Nanobody design against a response regulator receiver domain-containing protein

Target, a response regulator receiver domain-containing protein: MAKEILLIDDDAITNFLNQNLIEQKIKGIPISIFYNGLEGLKYIKNNPDKHYIVFLDINMPVMNGWEFIEAVDSLTVETNVEIHVLTSSINPGDRERANGLPNVDSFIEKPLDELAMESFMVAKLKKPL

Starting nanobody, numbered sequentially along its chain: EVQLVESGGGLVQAGESLRLSCAASGSLSSADEVGWYRQPPGKQREGVAAIFLQTQYYYAESVKGRFAISKANAKNTVYLQMNSLRPEDTAVYYCKVLIRRKSYWGQGTQVTVSS

Co-folded model of the target and the binder:
């Protein structure tokens, strides 16, 4: 099953910088950028035969991250969607809420940096890139 | 479909200024990114300055305080004002526009800064 990385964040500079970092560490996996949850959800619905690795901000217009997680949960019988929350929130309630959701694979504090990417790759890919 | 034409490049001495222009064949008011990239001799193309979502300004660390990006929507034109130019700014400069997940690039304009 082909993999695709989705960066879903209304902060375009964050998306741009994260794309650059991920492209340096992970080769051969396409990256798509969306500025709210609804655009990302529509893309997944229209392309169901992929393994999605989603870096998801919480605070977004139109469809926020929590709403996205809920919508994907109701939709993903055939689509493999890994969700990694990527947020600048210092609110302990957000981490606790994410930890209570079985379809959320991790909670990462912004910024996404080389150390976070190394930890992610070790934990999820099990092989050097 | 959008066509982009850069102009304003040339040969200048260190410390001088240049203003690059990028004329677009269509509206820039819906662009998710309008920006300038450069490719120095023997190096990969790198981002220089961009306006994201009409409101978010990005500059590479090497150009902060010296370069300024701007956009004139009425003229469908993106500008890059380059002040205090240095020999390391020597590169081919490219205009980029991103609309509905499609990237459009110009053919580039040469900027050469002599010491």

The structures and binding effects described here all came from computational prediction, not measurement.

Step 1. Swapping in F52W was predicted to leave the nanobody a weaker binder than the baseline, the starting design. Binder F52, in CDR2, had rested against target A12, I13 and F16, a hydrophobic patch on a helix. The variant could not be placed reliably on the target. Tryptophan may have been too bulky for the site.

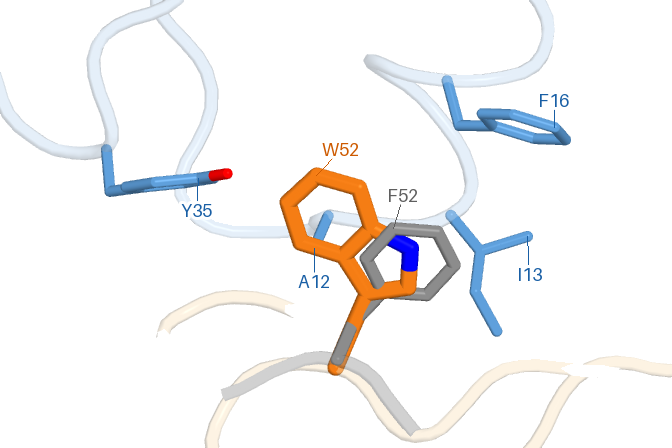
F52W on the earlier pose, with the old side chain gray, the new one orange, and target A12, I13, F16 and Y35 blue. Each close-up shows one of several predicted models, with close polar atoms joined by dashes; some don't hold up in repeat predictions, and the text doesn't count them.

Step 2. Against the target, the Q56V/K102E variant was predicted to perform worse than the baseline. Binder Q56, in CDR2, had hydrogen-bonded to the target's A12 backbone and touched I13, while K102, in CDR3, had no consistent contact. No dependable binding mode emerged. Valine cannot make that side-chain bond, but its effect could not be separated from the charge reversal at 102.

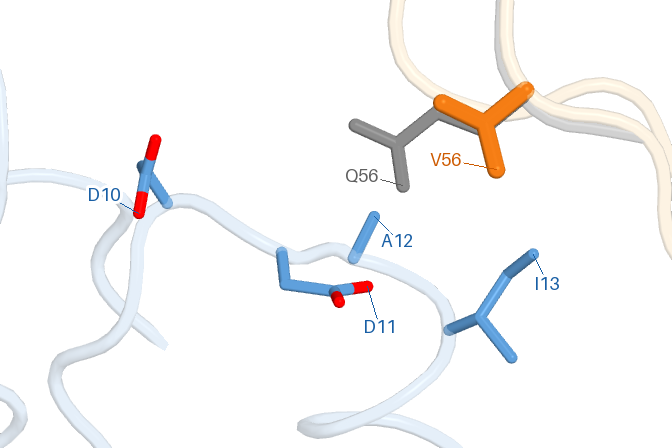
Q56V on the earlier pose, beside target D10, D11, A12 and I13.

Step 3. Variant L53H was logged as likely looser than the baseline in predicted binding. Binder L53, in CDR2, had leaned on target A12 and the loop residue Y35. With histidine, the modelled complex was uncertain. A polar ring probably suited these nonpolar contacts less well than leucine.

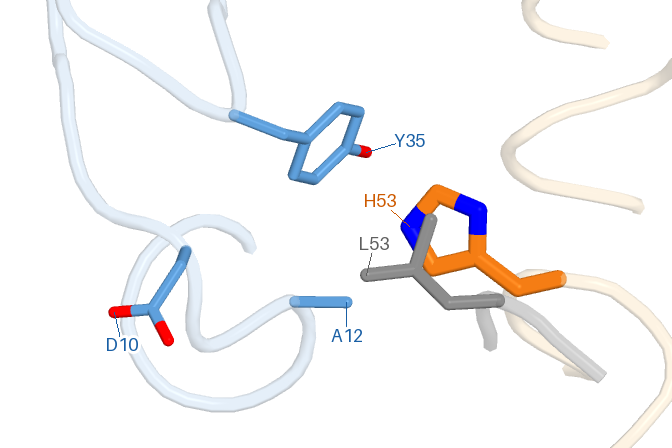
L53H beside target D10, A12 and Y35.

Step 4. Introducing D32Y and Y58L gave a weaker predicted binder. Binder D32, in CDR1, had touched target Y35, and Y58, in CDR2, had covered target I13 and F16. The variant found no trustworthy placement. Added bulk at 32 or the missing ring at 58 could have been responsible.

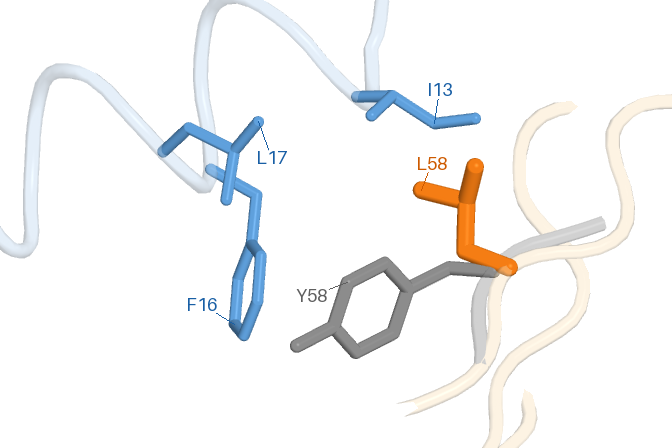
Y58L on the earlier pose, near target I13, F16 and L17.

Step 5. The Y58Q variant fared worse than the baseline in the binding prediction. It removed the binder's ring from target I13 and F16, this time as a lone edit, and its position on the target was unresolved. Flexible, polar glutamine was presumably a poor substitute for a broad aromatic face.

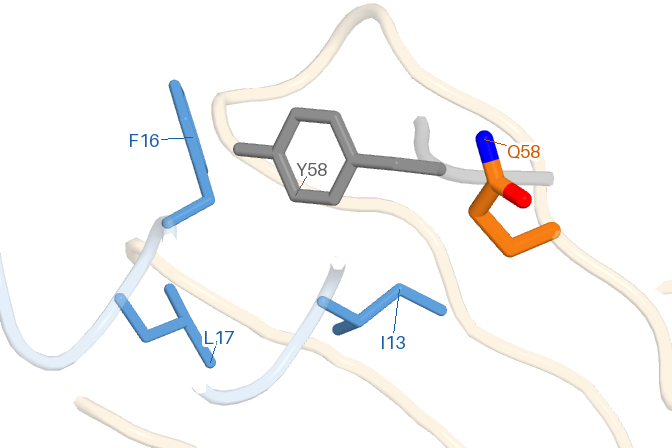
Y58Q near target I13, F16 and L17.

Step 6. For L28I, the predicted outcome was tighter binding than the baseline. Binder residue 28, in CDR1, had no lasting contact with the target as either leucine or isoleucine, so the contacts did not explain the gain. An effect on loop shape was possible. L28I entered the baseline.

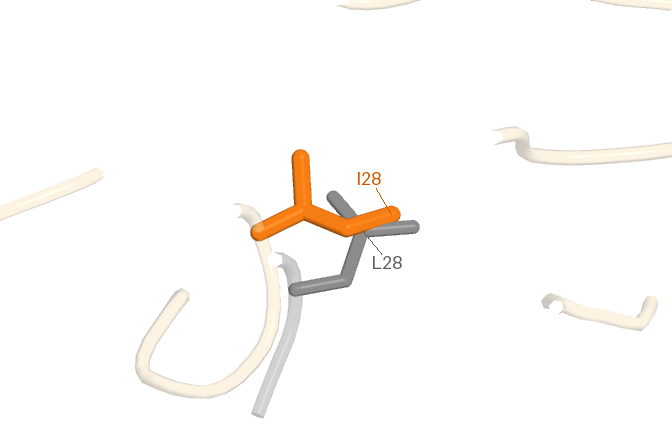
L28I, with no target residue close enough to draw.

Step 7. Swapping in F52L was predicted to leave an about equally good binder. The nanobody took a different pose, in which L52 met target I13, F16 and L17, whereas F52 had met A12, I13 and F16. A smaller hydrophobic side chain apparently sufficed on this patch. The edit was not kept.

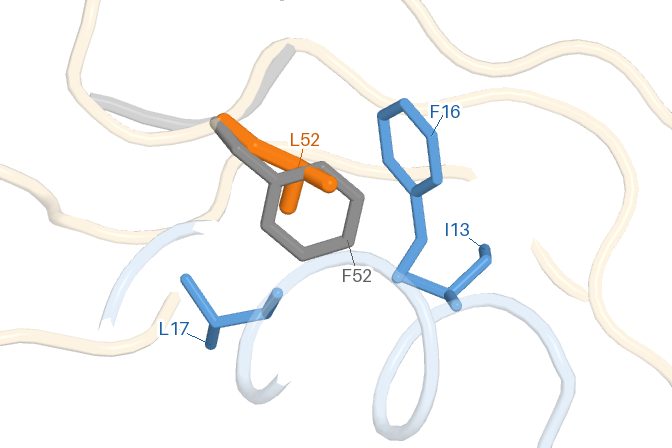
F52L near target I13, F16 and L17, with the old binder laid onto the new pose.

Step 8. Against the target, the E33T/F52L variant was predicted to perform far better than the baseline. Binder E33, in CDR1, had made no regular contact, but T33 sat against target F16, and L52 covered target A12, I13 and F16. The pose shifted and drew in the framework: binder Y37 hydrogen-bonded to the target's F16 backbone and touched N20, and the binder's R45 backbone bonded to N20. Binder D32 left target Y35, and binder Q56 and R101 lost their hydrogen bonds to target A12 and S32, respectively.

Since F52L alone had been neutral, E33T made the difference when L52 was present, though it was never tried alone. Replacing a charged side chain with a short, partly nonpolar one plausibly let target F16 settle closer. Both edits were carried forward.

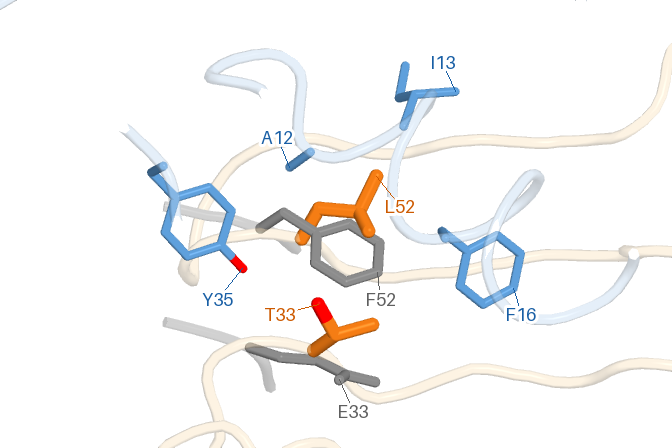
F52L and E33T beside target A12, I13, F16 and Y35.

Step 9. R101I was logged with looser predicted binding than the baseline. Binder R101, in CDR3, had lain along target strand residues S32 and F34. Isoleucine kept those contacts, reached target Y43 and added a backbone-to-backbone hydrogen bond with target I33. These apparent gains did not account for the decline.

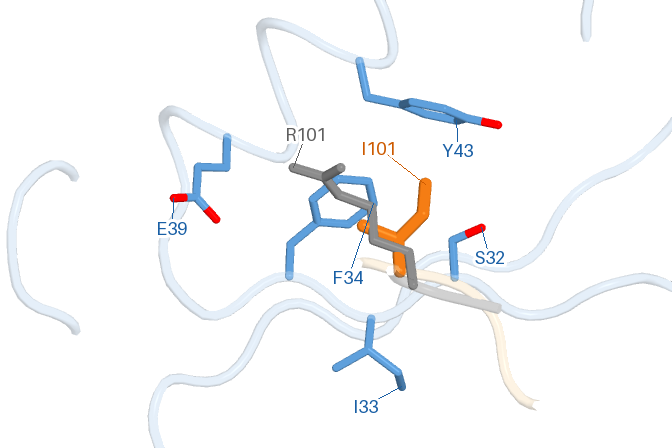
R101I beside target S32, I33, F34, E39 and Y43.

Step 10. Putting in T33W and R101L left a far weaker predicted binder. Binder T33 had touched target F16, and R101 had touched target S32 and F34. No credible complex was obtained. Tryptophan may have crowded F16, but leucine at 101 could also have contributed.

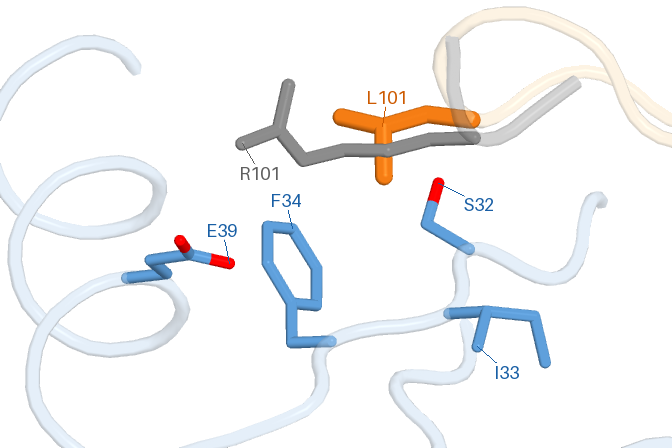
R101L on the earlier pose, near target S32, I33, F34 and E39.

Step 11. The Y57H variant did worse than the baseline in predicted binding. Binder residue 57, in CDR2, only grazed target I13 before and after. Elsewhere, binder Y37 switched its hydrogen bond from the target's F16 backbone to N20, and binder K96 gained a salt bridge with target E23. Binder R45 lost its backbone and side-chain bonds to N20. The cost therefore seemed indirect, perhaps arising from disturbed framework contacts.

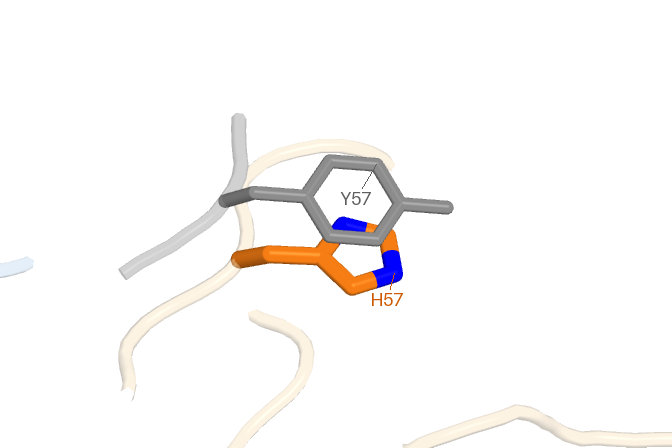
Y57H, with no target residue within drawing range.

Step 12. For S103D, the prediction was much looser binding than the baseline. Binder S103, in CDR3, had hydrogen-bonded to Q19 on the target helix. Aspartate held no stable contact, and the nanobody adopted another pose. Its extra size or its negative charge, with target E23 a helical turn from Q19, may have disfavored the earlier arrangement.

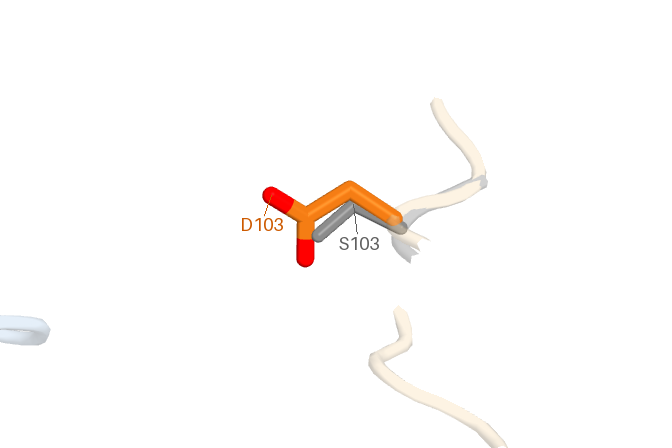
S103D, with the old binder laid onto the new pose and no target residue near enough to draw.

Step 13. Swapping in R101Y was predicted to make the nanobody a stronger binder. Like arginine, binder Y101 lay on target S32 and F34, and it added a backbone-to-backbone hydrogen bond with target I33. Isoleucine had formed that bond too while lowering predicted binding, so the bond alone was not the explanation. A flat aromatic ring probably fitted beside F34 better than either alternative. R101Y joined the baseline.

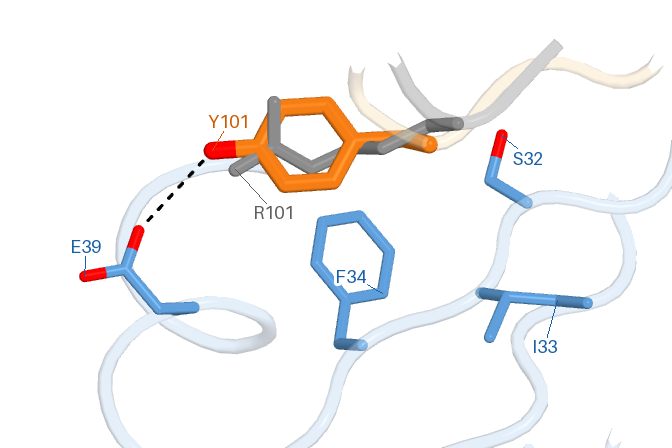
R101Y beside target S32, I33, F34 and E39.

Step 14. Against the target, the Y58I variant was predicted to perform far worse than the baseline. Binder Y58 had by now spanned target I13, F16 and L17, and without it the model gave no convincing placement. Together with the leucine and glutamine variants, this suggested that hydrophobicity alone could not replace tyrosine's shape and reach.

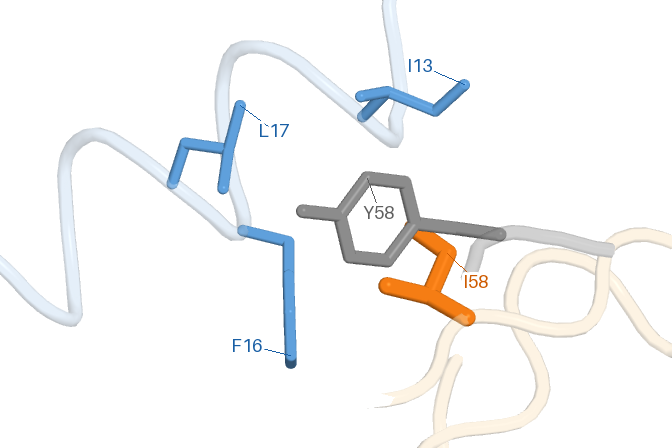
Y58I near target I13, F16 and L17.

Step 15. Variant Y101R/S103Q was logged as much looser than the baseline in predicted binding. Binder R101 touched target F34 and Y43 but lacked tyrosine's contact with S32 and the backbone bond to I33. Binder Q103 hydrogen-bonded to target E23 in place of Q19. The pose moved, breaking the bonds from binder Y37 to the target's F16 backbone and from binder R45 to target N20. Undoing step 13 probably cost something, and the longer side chain at 103 may have added to it.

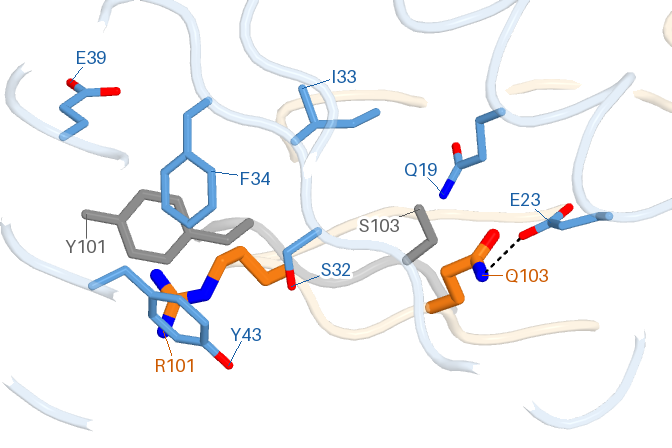
Y101R and S103Q among target Q19, E23, S32, I33, F34, E39 and Y43.

Step 16. Introducing S103P left a far weaker predicted binder, with no well-defined position on the target. Proline removed the binder hydroxyl available to target Q19 and would also constrain the CDR3 backbone. Along with the aspartate and glutamine variants, it pointed to a preference for small, polar serine.

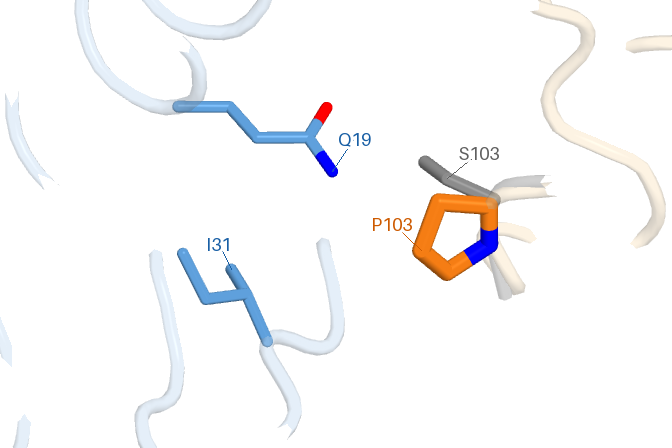
S103P on the earlier pose, near target Q19 and I31.

The best design was the baseline from step 13, carrying L28I, E33T, F52L and R101Y. It was predicted to bind far better than the starting nanobody, with a confidently modelled interface.

Final sequence: EVQLVESGGGLVQAGESLRLSCAASGSISSADTVGWYRQPPGKQREGVAAILLQTQYYYAESVKGRFAISKANAKNTVYLQMNSLRPEDTAVYYCKVLIRYKSYWGQGTQVTVSS

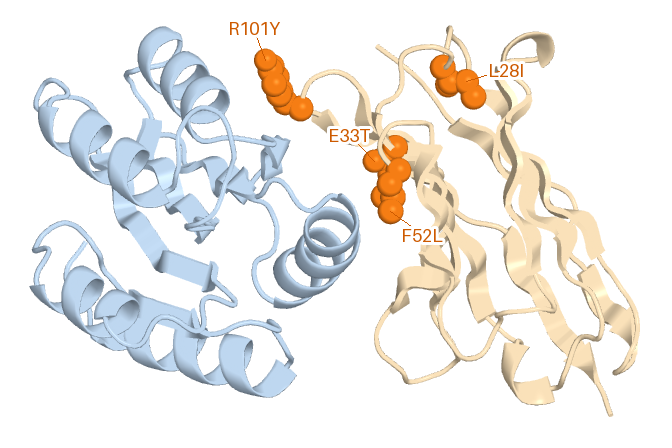
The whole final complex, with the target pale blue, the binder pale orange and the side chains that differ from the start as orange spheres.

On the target's hydrophobic helix face of A12, I13, F16 and L17, the predictions favored close-fitting, mostly nonpolar cover. The binder supplied an aromatic tyrosine at 58, a short threonine at 33 paired with leucine at 52, and a leucine at 53 that reached target Y35. Binder A50 and K96 also bordered target F16.

Farther along the helix, the predictions favored polar partners: serine at binder 103 for target Q19, and framework Y37 and R45 for the target's F16 backbone and N20, with R45 also forming a salt bridge to E23. Those framework residues were never edited, so their importance was inferred. At the target strand from S32 to F34, tyrosine was the preferred residue at binder 101. Away from direct packing, isoleucine at 28 and tyrosine at 57 were favored.

The predictions argued against tryptophan at binder 52, histidine at 53 or 57, isoleucine at 101, and every replacement tried for Y58 or S103. Tryptophan at 33 was suspect, though tested only in a pair. Extra contacts alone did not ensure better predicted binding.